Biochemist: Which surface does this antibody Fv cover on its target, a DUF2087 domain-containing protein from the Terrabacteria group?

Target: MRKLRPFWRDGRIIQWPARESRRRLVLAEVVRAFSPGKRLAEADVDAILREFWPDHCQLRRALVERELLNRKDGVYWRVG

Starting Fv: VH: EVKLVESEGGLVQPGSSMKFSCTASGFTFSDYAMAWVRQVPGKGLEWVANILLSSSTTDYLDSLKSRFIISRDNAKNILYLQMSSLKSEDTATYYCARLGFRTGLEYWGQGTTLTVSS VL: DIVMTQSQKFMSTSVGDRVSVTCKASQNIYIFLAWYQQKPGQSPKALIYSASNRYSGVPDRFTGSGSGTDFTLTINNVQSEDLAYFCQQVRNLPSTFGGGTKLEIK

The two are predicted to dock like this:
Amino acid sequence: MRKLRPFWRDGRIIQWPARESRRRLVLAEVVRAFSPGKRLAEADVDAILREFWPDHCQLRRALVERELLNRKDGVYWRVG
Amino acid sequence: EVKLVESEGGLVQPGSSMKFSCTASGFTFSDYAMAWVRQVPGKGLEWVANILLSSSTTDYLDSLKSRFIISRDNAKNILYLQMSSLKSEDTATYYCARLGFRTGLEYWGQGTTLTVSS
Amino acid sequence: DIVMTQSQKFMSTSVGDRVSVTCKASQNIYIFLAWYQQKPGQSPKALIYSASNRYSGVPDRFTGSGSGTDFTLTINNVQSEDLAYFCQQVRNLPSTFGGGTKLEIK
């Protein structure tokens, strides 16, 4: 909670963290917007992520790289 | 200007099916999530379902999930609500709306009334 | 489910008055609250998003405030056409509405 304050306000990212530990905390909050067991097209993922941060592609890549989302053949689902 | 127009409502018997359509204009339909909301006489507003940009990403009020299907045709700019096994408690005015994820329902149609009565 | 409570179902007022319509969420919704106006026989009209932001074309006599669980729509210079106001939380599914507050214009 306190560790998120410089980066998170009102359910949104306000500053992208430089440190990996803070990035993981922020991304753990973001991934909660995805319902387990739902399959999503990339456009749907981006529409959700756009509500958290203007560079939604950065968020999408960050979530996939850290295995919070998986993807196959243009379809995404929550893992973390 | 953004415009949402629901198809004509009706009076149906319990157990019947009905499908509403909502024709959208004035914006790029395929770029927006869409929703159905209903207004039950005496009980106010109730969210029914959402559909994201793709036709396969949907969410429903749990009590309606088995009977209602939201869908969209992005080529025709039409949002649909297929309703089956209708009950008297489904009597309401149904609104189609453009959904801003986390911001709300900026644009609403004029509403269409379903009456389910013996 | 997040329950949205508008504790005053009716409020008596006069044209030109300042009134405050309240909305309380059963759990933290941050700023993810919208306000709507509904006139008789019409669909709801969007007024406020993200607790305090007016939609385009909404007069500045409408002011939204609050965060967390307690929210207020302040209406300055009440007009004869001001009737019913609803809040909606848009943090969680199912998205839920307050029961509404109807202004009774004297």

Structural biologist: A patch of helices and adjoining loops. All structures and outcomes here are computed, not measured. H: and L: mark the binder's heavy and light chains, each numbered sequentially; target residues have no prefix. Each design modifies the reference, the best so far.

Biochemist: Would H:Leu52Glu make a stronger or weaker binder?

Structural biologist: Weaker, by prediction. It adds a charge to CDR-H2, but neither version has a reliable pose to explain the loss.

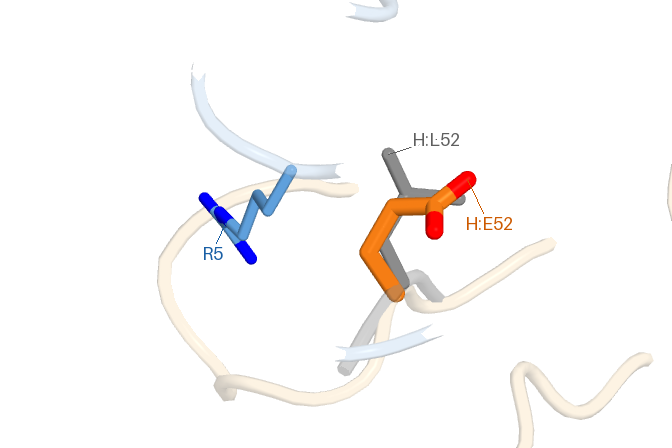
H:Leu52Glu near Arg5, old binder overlaid on the new pose, with the old side chain gray, the new orange and target residues blue. Dashes in these pictures mark polar contacts in a single prediction; the description keeps to bonds found in a majority of the models.

Biochemist: How does H:Arg102Asn rank against the reference?

Structural biologist: The reference is predicted to bind more strongly. CDR-H3 loses a positive charge, but both placements are too uncertain to interpret.

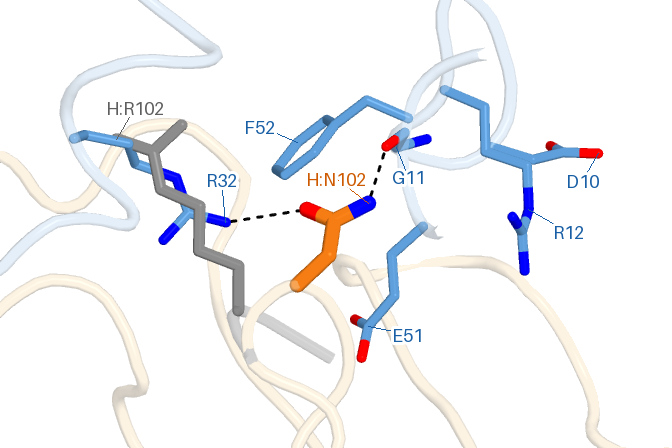
H:Arg102Asn near Asp10, Arg12 and Glu51, old binder overlaid on the new pose.

Biochemist: Is H:Leu53Pro/H:Thr58Val worth making?

Structural biologist: Probably; a gain is predicted, and this becomes the reference. A credible pose emerges, with H:Pro53 against Ala43, Asp44 and Ala47, and H:Val58 grazing Lys38. Compact proline may fit CDR-H2 to that helix, though either change could be responsible.

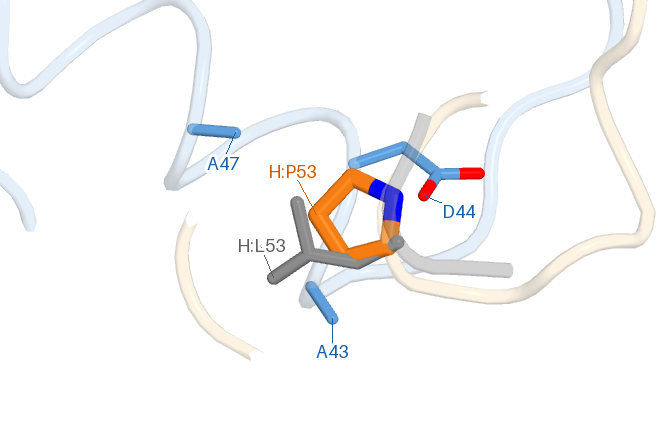
H:Leu53Pro with Ala43, Asp44 and Ala47.

Biochemist: Would H:Asp31Gly/H:Phe101His strengthen or weaken binding?

Structural biologist: Weaken it greatly, the predictions say. In the reference, H:Asp31 in CDR-H1 forms a salt bridge with Arg50, and H:Phe101 in CDR-H3 lies against Ala47, Ile48 and Glu51. With one side chain removed and the other more polar, the pose becomes uncertain.

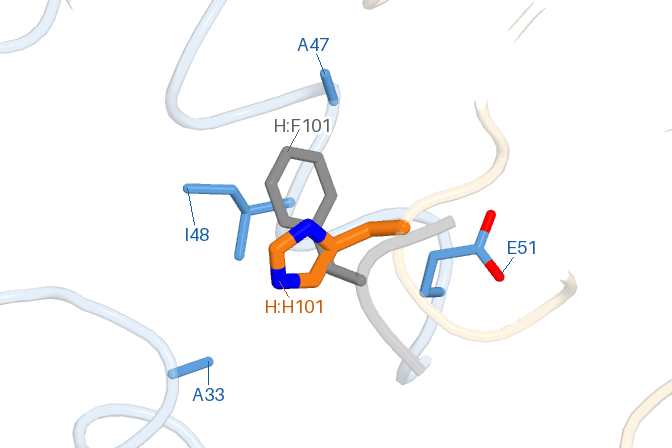
H:Phe101His with Ala33, Ala47, Ile48 and Glu51.

Biochemist: Where does H:Asp31Trp/L:Phe32Ala rank?

Structural biologist: Far higher in predicted binding, so both carry forward. H:Trp31 trades the salt bridge for packing against Arg50, plausibly because a broad aromatic ring suits arginine. In CDR-L1, L:Phe32 touches Gly11 and Phe52, whereas alanine makes no lasting contact.

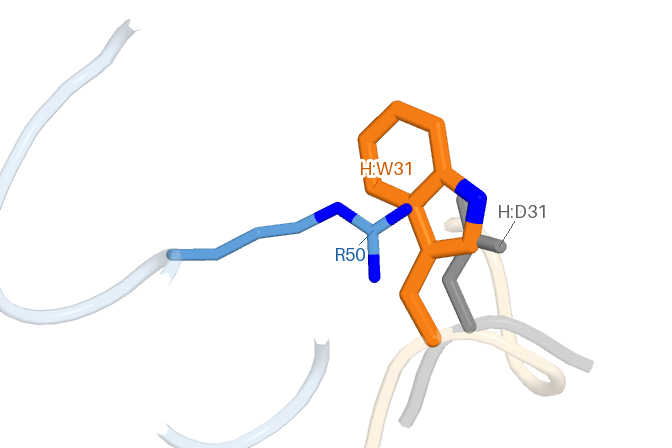
H:Asp31Trp with Arg50.

Biochemist: Is H:Trp31Asp/H:Arg102Asn worthwhile?

Structural biologist: Probably not; predicted binding falls steeply. H:Trp31 covers Arg50, while H:Arg102 hydrogen-bonds to the Asp10 and Glu51 backbones and rests against Gly11 and Arg12. Shortening both leaves no dependable pose.

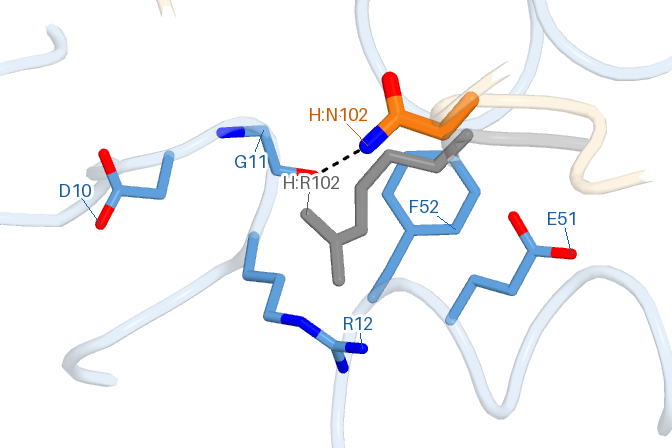
H:Arg102Asn with Asp10, Gly11, Arg12, Glu51 and Phe52.

Biochemist: Stronger or weaker with H:Pro53Arg?

Structural biologist: Much weaker, as modelled, with no settled pose. Proline nestles against Ala43, Asp44 and Ala47, where arginine may be too bulky despite the nearby negative charge.

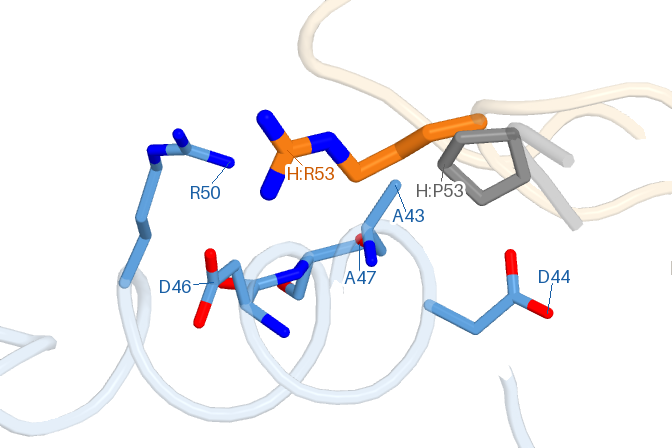
H:Pro53Arg overlaid on the earlier pose, near Ala43, Asp44 and Ala47.

Biochemist: Which binds more strongly, L:Ala32Phe or the reference?

Structural biologist: The variant, by prediction, and it takes over. Where alanine has no stable partner, the restored ring meets Arg32 and Ala33, and L:Arg91 and L:Asn92 gain hydrogen bonds to Ser35. This also points to H:Asp31Trp as the source of the earlier paired gain.

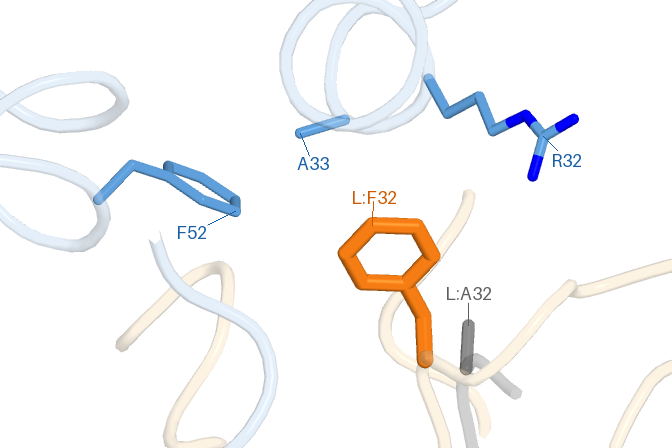
L:Ala32Phe with Arg32, Ala33 and Phe52.

Biochemist: Would H:Trp31Asp/L:Arg91Lys pay off?

Structural biologist: Unlikely; a large loss is predicted. Aspartate only brushes Ala47 and Arg50, where tryptophan packs against the latter. In CDR-L3, lysine keeps the charge but loses arginine's hydrogen bonds to Ser35 and the Arg32 backbone. L:Tyr30 and L:Phe32 also leave Arg32.

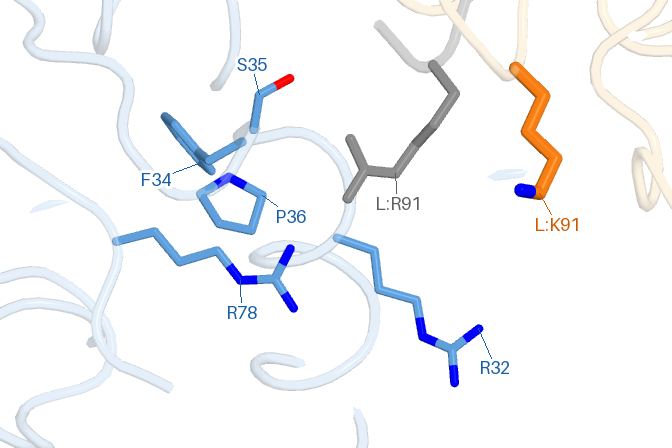
L:Arg91Lys with Arg32, Ser35 and Arg78.

Biochemist: Is H:Phe101Leu a stronger or weaker candidate?

Structural biologist: Far weaker in the predictions. Yet leucine keeps both the Ile48 packing and the backbone hydrogen bond to Glu51. Elsewhere, H:Thr57 loses its bond to the Arg39 backbone, but the contacts hardly explain so large a drop.

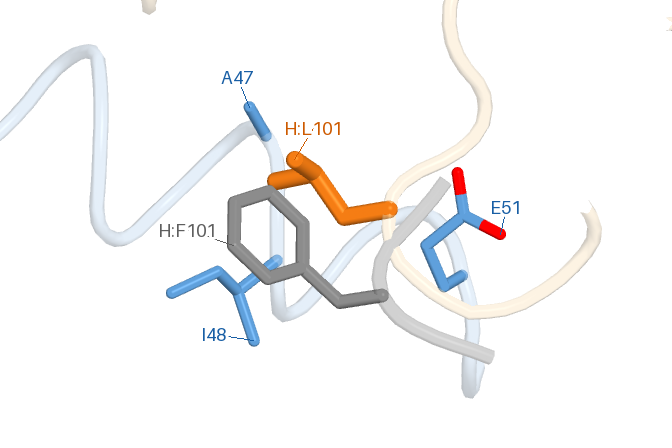
H:Phe101Leu with Ala47, Ile48 and Glu51.

Biochemist: How does L:Arg91Asp compare with the reference?

Structural biologist: Its computed binding is much weaker. Reversing the charge might relieve repulsion from Arg78, but short aspartate holds no contact, forfeiting the bonds to Arg32 and Ser35. H:Arg102 also loses its bond to Asp10.

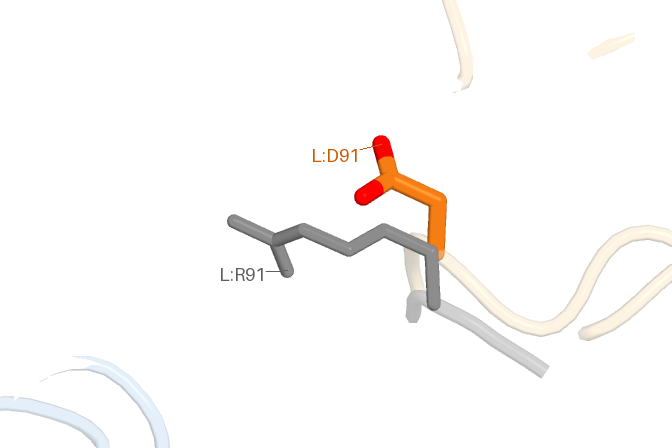
L:Arg91Asp, old binder overlaid on the new pose, with no target residue close enough to draw.

Biochemist: Is H:Ser54His/H:Ser56Gln worth trying?

Structural biologist: Probably not; binding is expected to drop sharply. Histidine reaches Ala41 and keeps the backbone bond to Asp44, but loses the one from serine's hydroxyl. H:Gln56 gives up faint contacts with Ala41 and Asp44, and bonds to Arg39 and Ser35 disappear elsewhere.

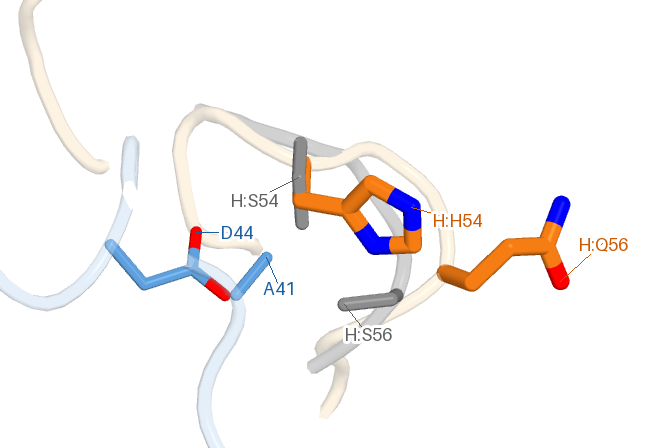
H:Ser54His/H:Ser56Gln with Ala41 and Asp44.

Biochemist: Would H:Leu52Arg/H:Pro53His bind more or less strongly?

Structural biologist: Far less, by prediction. Both original residues sit against Asp44, with proline also on Ala47. The variant has no convincing pose, perhaps because larger side chains crowd the helix.

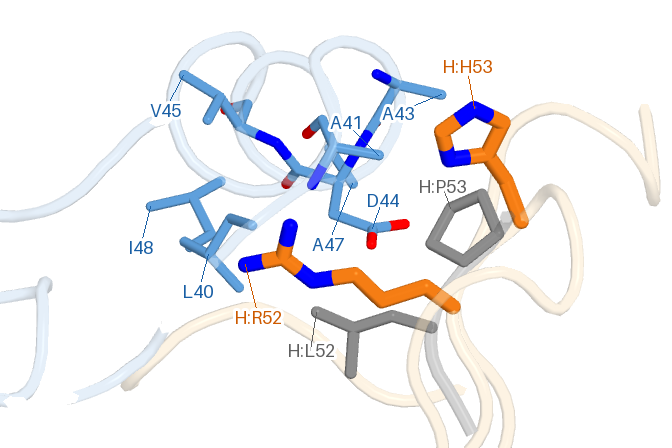
H:Leu52Arg/H:Pro53His overlaid on the earlier pose, near Leu40, Asp44 and Ala47.

Biochemist: Rank H:Ser54Asn/L:Phe32Lys against the reference.

Structural biologist: The reference is far ahead in modelled binding. Asparagine loses serine's bonds to Asp44, and lysine loses the ring's contacts with Arg32 and Ala33. Arg32 may repel lysine, but the two changes cannot be separated.

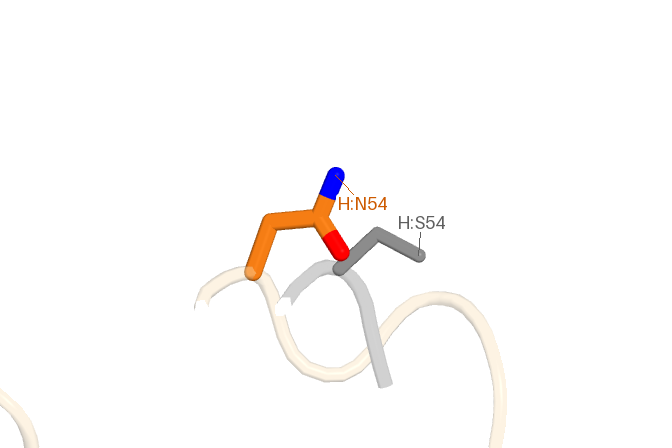
H:Ser54Asn, old binder overlaid on the new pose, with no target residue close enough to draw.

Biochemist: What about H:Gly100Arg/L:Tyr30Val, is it worth it?

Structural biologist: Probably not; a steep decline is predicted. Glycine only skims Glu51, and arginine adds a salt bridge there. However, valine loses tyrosine's packing against Arg32, and hydrogen bonds from H:Thr57, H:Phe101 and H:Arg102 are lost.

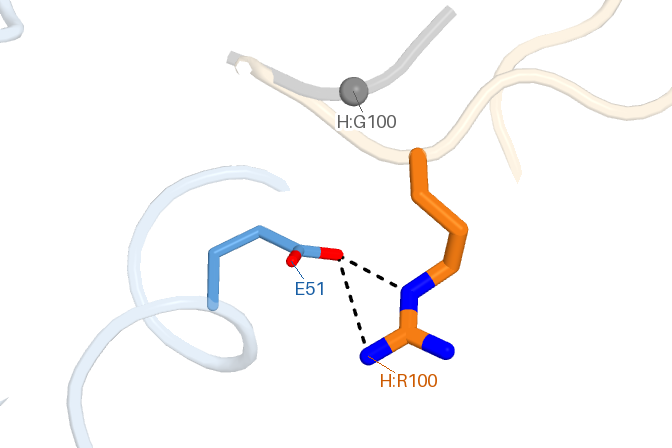
H:Gly100Arg with Glu51.

Biochemist: Does H:Gly100Val come out stronger or weaker?

Structural biologist: Much weaker, as computed, and its placement is uncertain. Lying so near Glu51, CDR-H3 may need glycine's small size or backbone freedom.

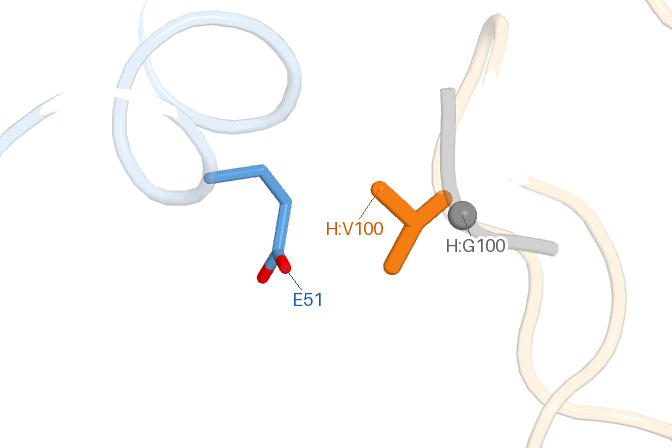
H:Gly100Val with Glu51.

Biochemist: Which ranks higher, H:Trp31Tyr/H:Leu52His or the reference?

Structural biologist: The reference, by a wide predicted margin. Tryptophan on Arg50 gives way to a smaller ring, and leucine on Asp44 to a polar one. No reliable pose remains to show which matters more.

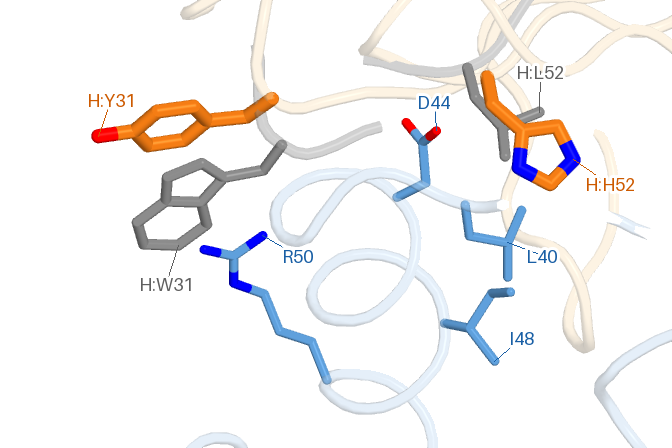
H:Trp31Tyr/H:Leu52His with Leu40, Asp44, Ile48 and Arg50.

Biochemist: Is H:Arg102Asn alone worthwhile in this reference?

Structural biologist: Probably not; expected binding falls heavily. Asparagine keeps the Phe52 contact and its own backbone's bond to Glu51, and bonds to Gly11. It appears too short to bridge the Asp10 and Glu51 backbones as arginine does. The light chain's bonds to Ser35 also vanish.

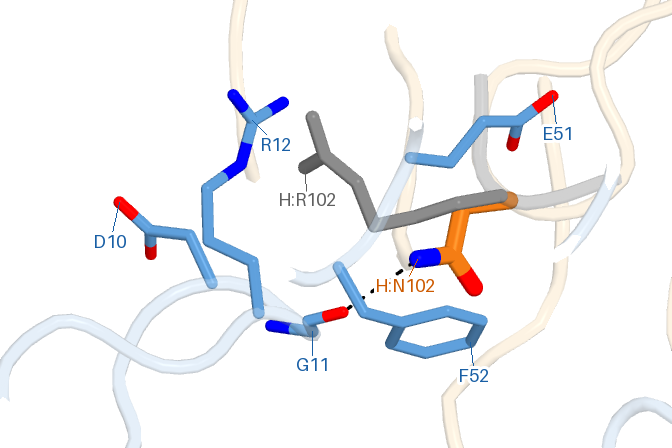
H:Arg102Asn with Asp10, Gly11, Arg12, Glu51 and Phe52.

Biochemist: Which design is best overall?

Structural biologist: H:Asp31Trp/H:Leu53Pro/H:Thr58Val, with the original light chain. It is predicted to bind far better than the start, through a confidently modelled interface.

Final Fv: VH: EVKLVESEGGLVQPGSSMKFSCTASGFTFSWYAMAWVRQVPGKGLEWVANILPSSSTVDYLDSLKSRFIISRDNAKNILYLQMSSLKSEDTATYYCARLGFRTGLEYWGQGTTLTVSS VL: DIVMTQSQKFMSTSVGDRVSVTCKASQNIYIFLAWYQQKPGQSPKALIYSASNRYSGVPDRFTGSGSGTDFTLTINNVQSEDLAYFCQQVRNLPSTFGGGTKLEIK

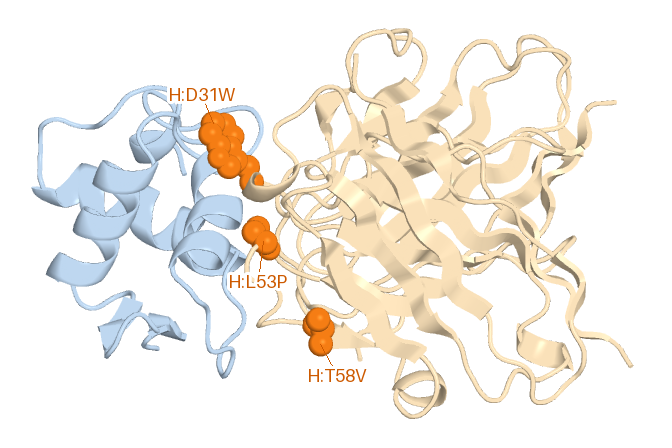
The final complex, target pale blue and binder pale orange, with side chains that differ from the start as orange spheres.

Biochemist: So what does this target want from a binder?

Structural biologist: The predictions favor a broad ring, H:Trp31, against Arg50, and a close fit around Asp44 from nonpolar H:Leu52, compact H:Pro53 and the H:Ser54 hydroxyl. Nearby, H:Thr57 bonds to Arg39 and H:Asp59 pairs with Lys38. In CDR-H3 they favor tiny H:Gly100, aromatic H:Phe101 on Ile48 and long H:Arg102 reaching the target's backbone, with H:Thr103 bonding to Glu51. The light chain supplies aromatic L:Tyr30 and L:Phe32 against Arg32, and hydrogen bonds from L:Arg91 and L:Asn92 to Ser35.

They disfavor adding bulk to CDR-H2, replacing that glycine, shrinking the rings or shortening either arginine, though several of these preferences rest on paired changes. Charge matching alone is a poor guide: shape and hydrogen bonding appear to matter more on this surface.